# Designing a minibinder against a bacterial GIY-YIG nuclease family protein

A phenylalanine on a helix, flanked by polar and charged neighbours, marks the binding site on this target, a bacterial GIY-YIG nuclease family protein. The binder is a helical miniprotein of 78 residues.

Target sequence: MDKREIKRNYKQSLQQMGVYQIRNLVNGKIFIGSSKNIPAKFNSHQFTLEIGSHINRKLQEEYTQFGKDNFTFEILELVKSKEDPAYDYSYDIKLLEKVWLQKLNPFNERGYN

Starting binder: GRAALQAMTDKELEDYLKKLFRRYYRNKFRQAGEGPDAAVEARVEFLTQQMYAAFKGRYSRAQLIQVVLILEGFLARN

The predicted pose of the binder on its target:
């Protein structure tokens, strides 16, 4: 295994790809999303919610109302790694998101989706 | 204001938004009692580039201008 292949495998194992939720601890409402880089996605959510610019208006309004200490950002499930470094996880991630959306049903009064 | 932002080139808007992101992250580290030093500046630059990449892929020019206006207001208050 050459040095380039070792570095690529290490980088992929550090990327957290999969499905996550944002949960309102006051009322139990949730938002489910997915990402090829969950830590970066959490940072983006936290930034936009803090400055008041989040595109999901219902989530933004409740975040402002209840405050950041009442919201959690949690990984629900990571996509399993493949040996092929050129593998495209987009389909796997979308399928996994669909499973979690069906399981938790975060629509209407249950959440922000 | 909005007119000045609308008159910017894409590169000028990118540079300006990144300038605002750097101010945002420097403030966060200062409030946490970190920096200023070279290690904090490296983290600020990394977070700035990561945030811009997330916005560029999903936001129209008009939406980016709106983010700039909101962020300017936020930074003025904080």
């Amino acid at each position: 295994m050459d040095k380039r292949e070792i570095k690529r495998n290490y980088k992929q194992s550090l990327q957290q790809m999969g499905v996550y939720q944002i949960r309102n601890l006051v009322n139990g409402k949730i938002f489910i999303g997915s990402s090829k880089n969950i830590p970066a996605k959490f940072n983006s959510h936290q930034f936009t919610l803090e400055i008041g610019s989040h595109i999901n208006r219902k989530l933004q309004e409740e975040y402002t109302q209840f405050g950041k200490d009442n919201f959690t950002f949690e990984i629900l499930e990571l996509v399993k790694s493949k040996e092929d470094p050129a593998y495209d996880y987009s389909y796997d991630i979308k399928l996994l998101e669909k499973v979690w959306l069906q399981k938790l049903n975060p629509f209407n009064e249950r959440g922000y989706n | 204001g909005r007119a000045a932002l609308q008159a910017m080139t894409d590169k000028e808007l990118e540079d300006y938004l990144k300038k605002l992101f750097r101010r945002y992250y420097r403030n966060k580290f200062r409030q946490a009692g970190e920096g200023p030093d070279a290690a904090v500046e490296a983290r600020v630059e990394f977070l700035t580039q990561q945030m811009y990449a997330a916005f560029k892929g999903r936001y129209s020019r008009a939406q980016l201008i709106q983010v700039v206006l909101i962020l300017e207001g936020f930074l003025a208050r904080n």

All structures and binding outcomes here are computed, and none is measured in an experiment.

In the starting model, binder Phe21, Tyr24, Met51, Phe55 and Leu71 surround that phenylalanine, target Phe47. Each candidate makes one swap in the reference, which is the best design so far and is initially the starting binder.

## 1. Phe55Leu

What happens when leucine replaces Phe55 in the binder's third helix?

Prediction: Predicted binding is essentially unchanged, and the reference stays. The phenylalanine lies against target Phe47 and Thr48, while leucine reaches only Thr48. Elsewhere, binder Ile70 gains contact with target Gly52. The contact between the rings appears dispensable.

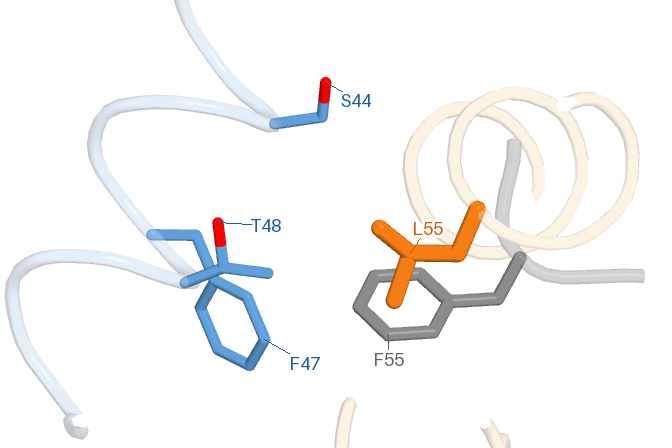
Phe55Leu, with the old side chain in gray, the new one in orange, and target Ser44, Phe47 and Thr48 in blue. Dashes in these pictures mark polar contacts in a single prediction; some don't hold up in repeat predictions, and the text doesn't count them.

## 2. Arg58Asp

How does reversing the charge of binder Arg58, also in helix 3, affect binding?

Prediction: The modelled interaction is about as strong with aspartate, so arginine stays. Arginine puts a positive charge near target Lys41, whereas aspartate forms a salt bridge with it. Binder Ile70 also gains contact with target Gly52, but binder Phe74 loses target Glu50, so gains and losses may cancel.

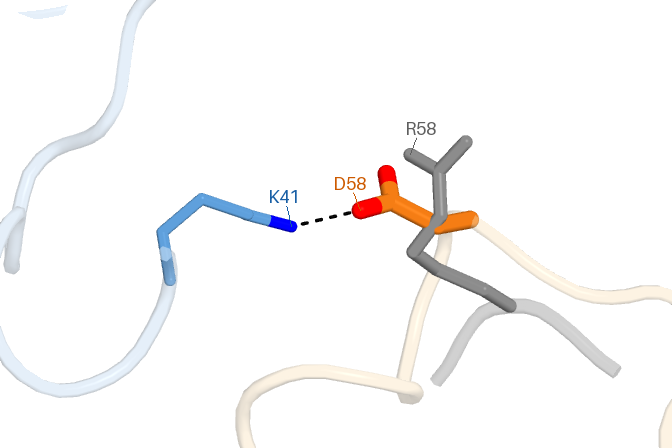
Arg58Asp beside target Lys41.

## 3. Ile70Asp

What does aspartate do in place of Ile70, in the binder's fourth helix?

Prediction: The swap is expected to enhance affinity, and this candidate becomes the reference. Isoleucine touches target Ile51 and Ser53, while aspartate keeps only Ser53. A polar side chain may suit this target loop better, though the contacts alone do not explain the gain.

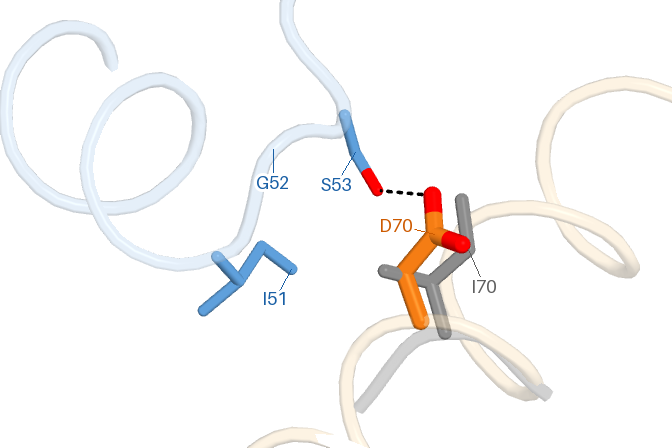
Ile70Asp with target Ile51, Gly52 and Ser53.

## 4. Phe74Asp

And aspartate one turn further along, in place of binder Phe74?

Prediction: Predicted affinity is lower, so phenylalanine stays. Its ring spans target Glu50 and Ile51, but aspartate meets only Ile51. The swap probably gives up useful nonpolar surface while bringing a negative charge toward the target's glutamate.

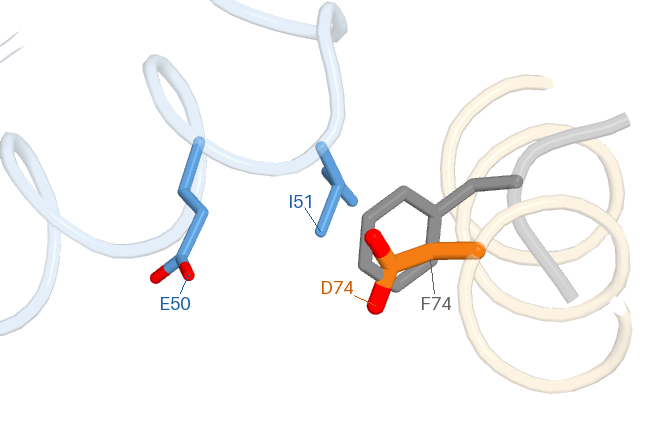
Phe74Asp with target Glu50 and Ile51.

## 5. Ala54Glu

What follows when Ala54, in binder helix 3, becomes glutamate?

Prediction: Predicted binding is greatly improved, making this the new reference. Alanine only grazes target Ser44. Glutamate extends along target Ala40, Lys41 and Ser44, forming a salt bridge with the lysine and a hydrogen bond with the serine. Its length and charge seem well matched to this polar patch. Binder Asp70 also picks up contact with target Ile51.

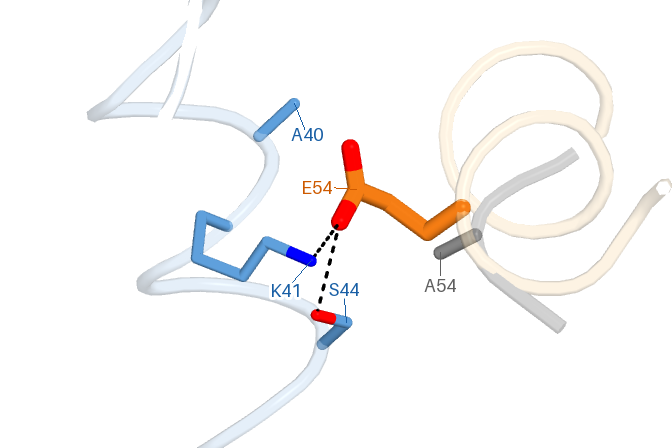
Ala54Glu with target Ala40, Lys41 and Ser44.

## 6. Met51Val

How does valine compare with Met51 in binder helix 3?

Prediction: The modelled interaction gets much weaker, and methionine stays. Methionine stretches across target Asn43, Ser44 and Phe47, while the short, branched valine keeps only Phe47. Binder Glu54 also loses its hydrogen bond to target Ser44, and binder Asp70 its contact with target Ile51. Reach appears to matter here.

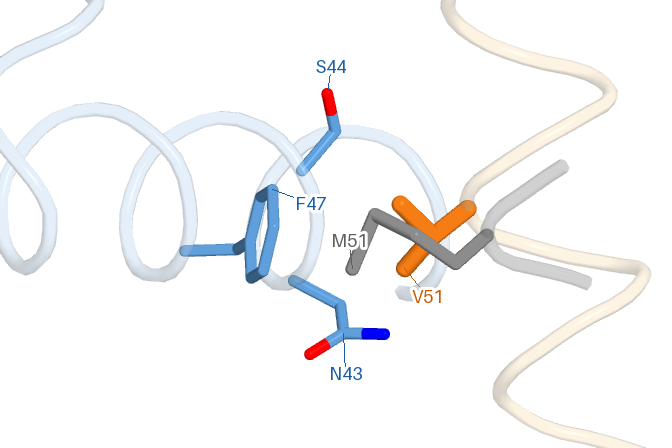
Met51Val with target Asn43, Ser44 and Phe47.

## 7. Phe21Val

What about valine in place of Phe21, in the binder's second helix?

Prediction: Expected affinity holds about level, and the reference is retained. The ring rests against target Phe47, which valine scarcely reaches. This contact seems to add little, perhaps because other binder residues still enclose the target's ring.

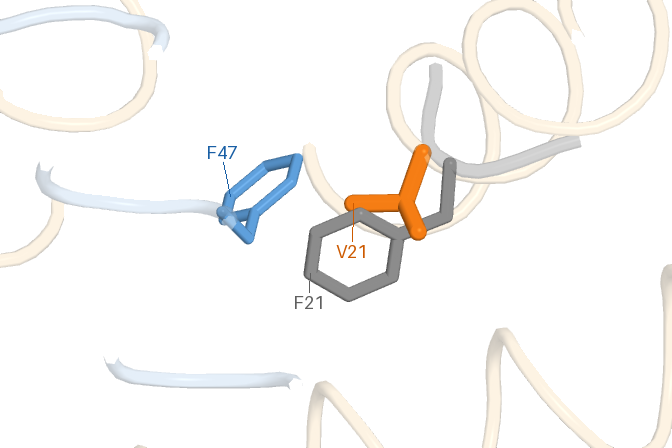
Phe21Val beside target Phe47.

## 8. Met51Arg

How does a long, charged arginine fare in place of binder Met51?

Prediction: It is predicted to diminish binding sharply and is not kept. Arginine touches target Phe47 and hydrogen-bonds to Asn43, but lacks methionine's contact with Ser44. Binder Gln50 and Glu54 both lose target Ala40, and Glu54 no longer lies against target Lys41. Together with valine, this suggests the position needs nonpolar character as well as length.

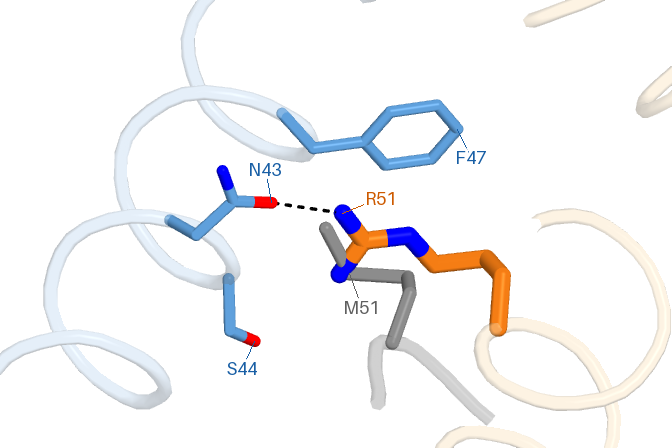
Met51Arg with target Asn43, Ser44 and Phe47.

## 9. Leu47Gln

What is the effect of glutamine at Leu47 in binder helix 3?

Prediction: Predicted binding is reduced, so leucine remains. Either side chain only brushes target Asn43, so direct contacts offer no explanation. The salt bridge between binder Lys28 and target Glu50 disappears, however, which may mean that leucine helps position the binder's helices.

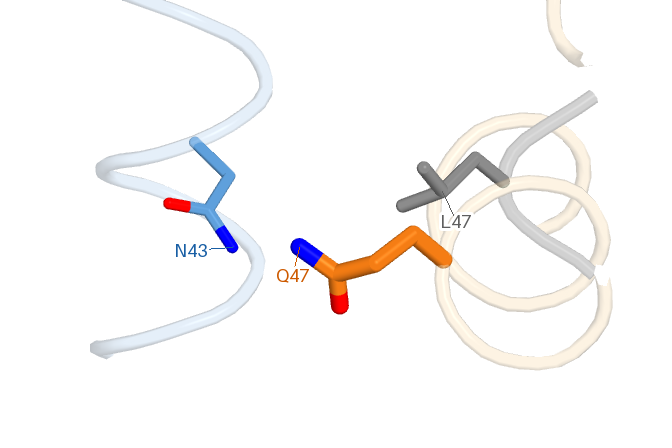
Leu47Gln near target Asn43.

## 10. Phe74Lys

What if binder Phe74 becomes a positively charged lysine?

Prediction: Predicted affinity is far lower, and the swap is dropped. Lysine keeps the ring's contact with target Ile51 but not with Glu50, and binder Tyr24 and Lys28 lose their hold on that glutamate too. New contacts from binder Gln63 to target Ile55, and from binder Val67 and Asp70 to target Ser53, do not compensate. With either charge disfavored, the ring's broad nonpolar face is probably what counts.

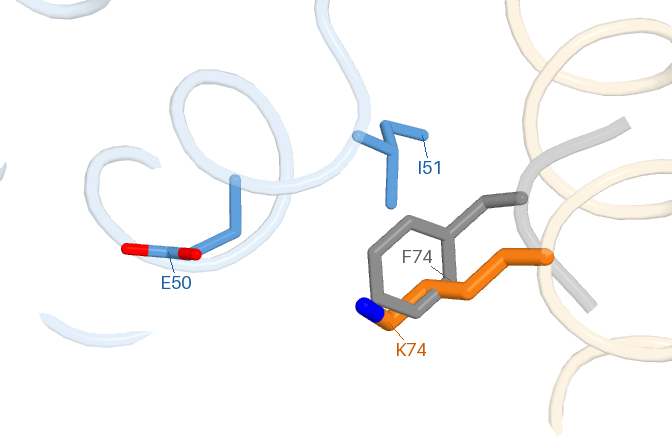
Phe74Lys with target Glu50 and Ile51.

## 11. Glu54Gln

What happens when binder Glu54 becomes its neutral counterpart, glutamine?

Prediction: The swap is expected to reduce affinity, so glutamate stays. Glutamine still lies along target Ala40, Lys41 and Ser44, but a hydrogen bond replaces the salt bridge to Lys41, and the bond to Ser44 is lost. Since the shapes are similar, the charged group likely makes the difference.

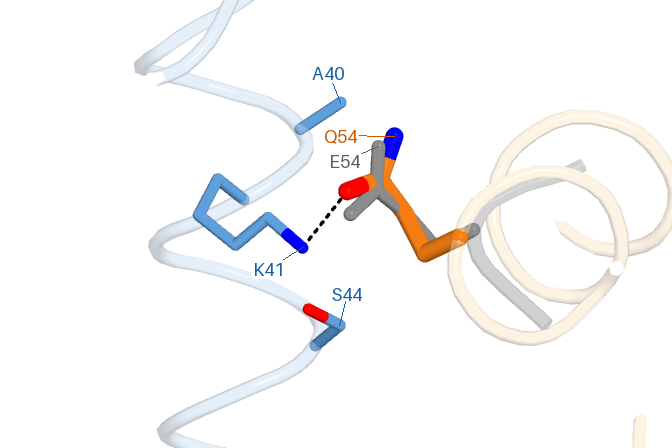
Glu54Gln with target Ala40, Lys41 and Ser44.

## 12. Tyr24Phe

How does phenylalanine compare with Tyr24 in binder helix 2?

Prediction: The modelled interaction gets weaker, and tyrosine is retained. Both rings sit against target Phe47 and Glu50, but only tyrosine has a hydroxyl to hydrogen-bond with the glutamate. That missing bond is the likely cost, although binder Asp70 also loses contact with target Ile51.

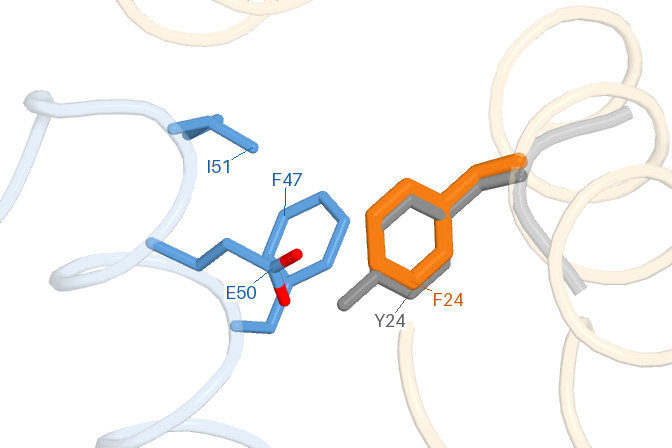
Tyr24Phe with target Phe47, Glu50 and Ile51.

## 13. Leu71Met

What does methionine do in place of Leu71 in binder helix 4?

Prediction: Predicted affinity is lower, leaving leucine in place. Both residues meet target Phe47 and Ile51, though binder Asp70 loses target Ile51. The contacts say little more, but branched leucine may fit this nonpolar spot more snugly than flexible methionine.

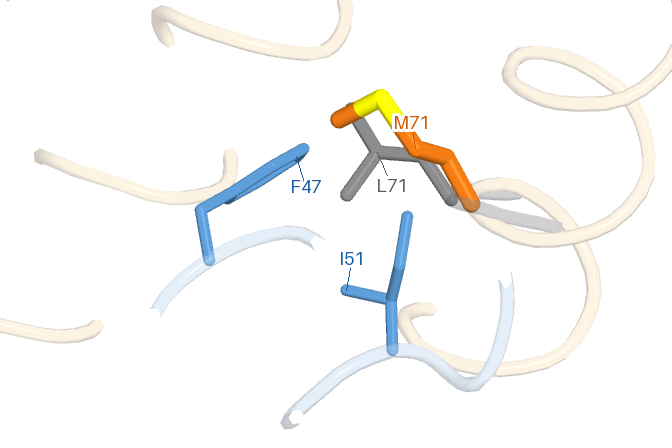
Leu71Met with target Phe47 and Ile51.

## 14. Phe55Leu

How does leucine fare at binder Phe55 now that the reference carries Glu54 and Asp70?

Prediction: It is predicted to boost binding, and this candidate becomes the reference. Leucine again keeps target Thr48 and gives up Phe47. This time binder Tyr59 gains a hydrogen bond to the backbone of target Ile55, and binder Gln63 settles against the same residue. The smaller side chain may let the binder approach this loop once the other swaps are present.

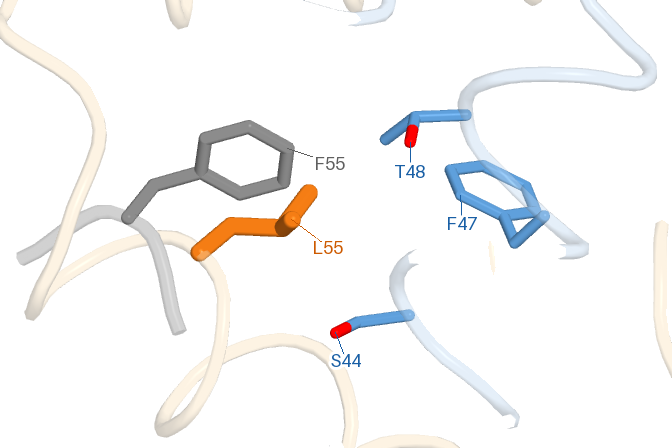
Phe55Leu with target Ser44, Phe47 and Thr48.

## 15. Gln66Met

What comes of swapping Gln66, in binder helix 4, for methionine?

Prediction: Predicted binding is much the same, so glutamine stays. Both side chains only skim target Ser53, probably too lightly for their polarity to matter.

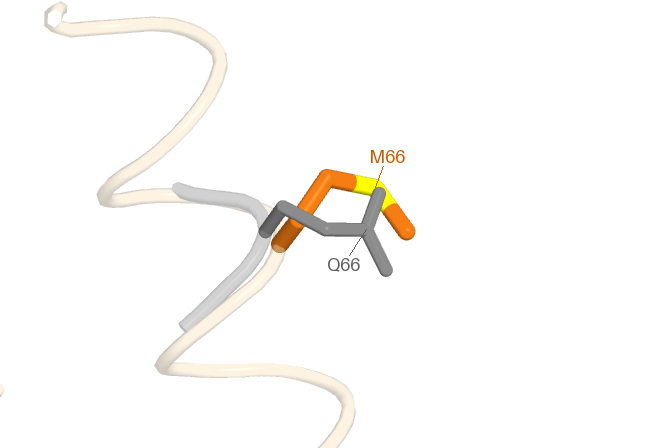
Gln66Met, with no target residue near enough to be drawn.

## 16. Arg43Lys

What about lysine for Arg43 in binder helix 3?

Prediction: No real change in affinity is expected, and the reference stands. Neither residue makes lasting contact with the target, and the positive charge is preserved.

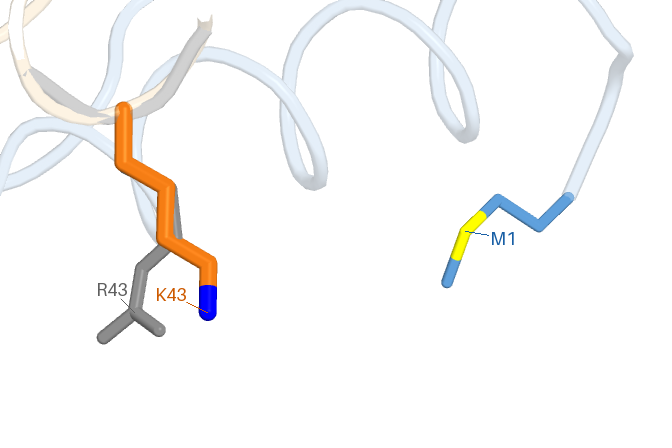
Arg43Lys with target Met1.

## 17. Leu55Tyr

How does tyrosine compare with the binder's Leu55?

Prediction: Predicted binding is greatly reduced, so leucine stays. Tyrosine adds target Phe47 to the Thr48 contact, but binder Tyr59 loses its hydrogen bond to target Ile55, and binder Gln63 parts from that residue. The bond from binder Glu54 to target Serine 44 also goes. A ring may hold the binder off the loop, and since phenylalanine is tolerated better, the hydroxyl probably adds crowding.

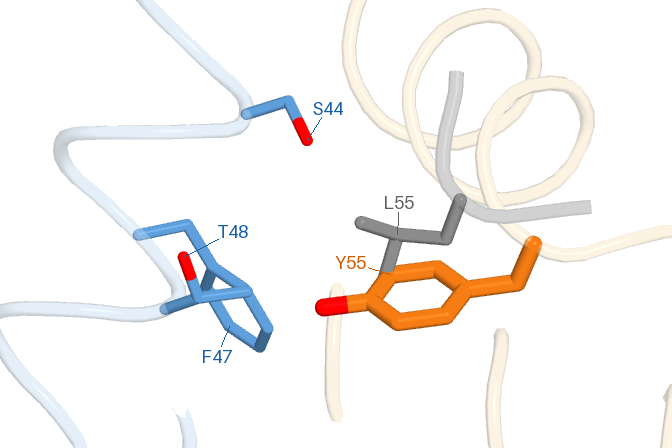
Leu55Tyr with target Ser44, Phe47 and Thr48.

## 18. Gln50Tyr

What happens when tyrosine replaces Gln50 in binder helix 3?

Prediction: The modelled interaction weakens, and glutamine is kept. Glutamine touches target Ala40 and hydrogen-bonds to Asn43, while tyrosine lies against Ala40 and Lys41 without that bond. The binder shifts, perhaps to accommodate the ring, bringing its Tyr25 to target Asn43 and its Ala42 to target Ile6. In exchange, binder Met51 loses target Asn43, and binder Glu54 loses target Ala40 and the bond to Ser44.

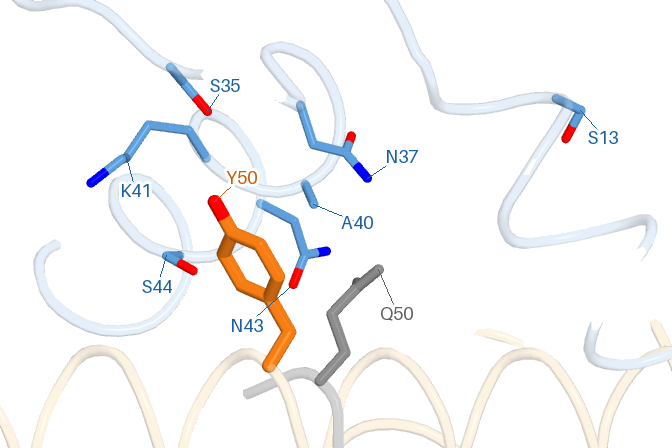
Gln50Tyr with nearby target residues, including Ala40, Lys41, Asn43 and Ser44.

## Which design ranks highest?

Candidate 14 does, carrying Ala54Glu, Phe55Leu and Ile70Asp. Its predicted affinity is far higher than the starting binder's, and its interface is modelled with confidence.

Final binder: GRAALQAMTDKELEDYLKKLFRRYYRNKFRQAGEGPDAAVEARVEFLTQQMYAELKGRYSRAQLIQVVLDLEGFLARN

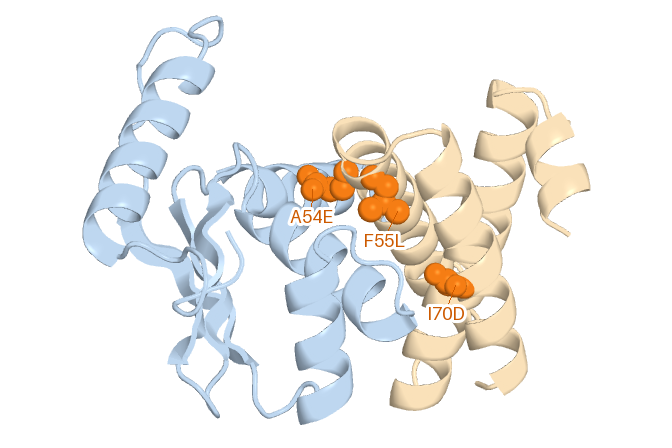
The whole final complex, with the target in pale blue, the binder in pale orange and the side chains that differ from the start as orange spheres.

## What does this target want from a binder?

The predictions favor a closely fitted nonpolar surface over target Phe47 and Ile51. On the binder, that means a long, uncharged Met51, a branched Leu71 and an aromatic Phe74. Alongside Glu54 and Asp70, binder position 55 does best with leucine, which appears to let Tyr59 and Gln63 reach the target's loop.

Around this core, they favor matched polar partners. Binder Glu54 pairs with target Lys41 and Ser44, binder Tyr24 and Lys28 with target Glu50, binder Gln50 with target Asn43, and binder Asp70 with target Ser53.

The swaps tried at binder positions 21, 43, 58 and 66 make little predicted difference. The models disfavor giving the binder a short or charged residue at 51, a charge at 74, tyrosine at 50 or 55, methionine at 71 or glutamine at 47, and they also disfavor removing the hydroxyl of its Tyr24 or the charge of its Glu54.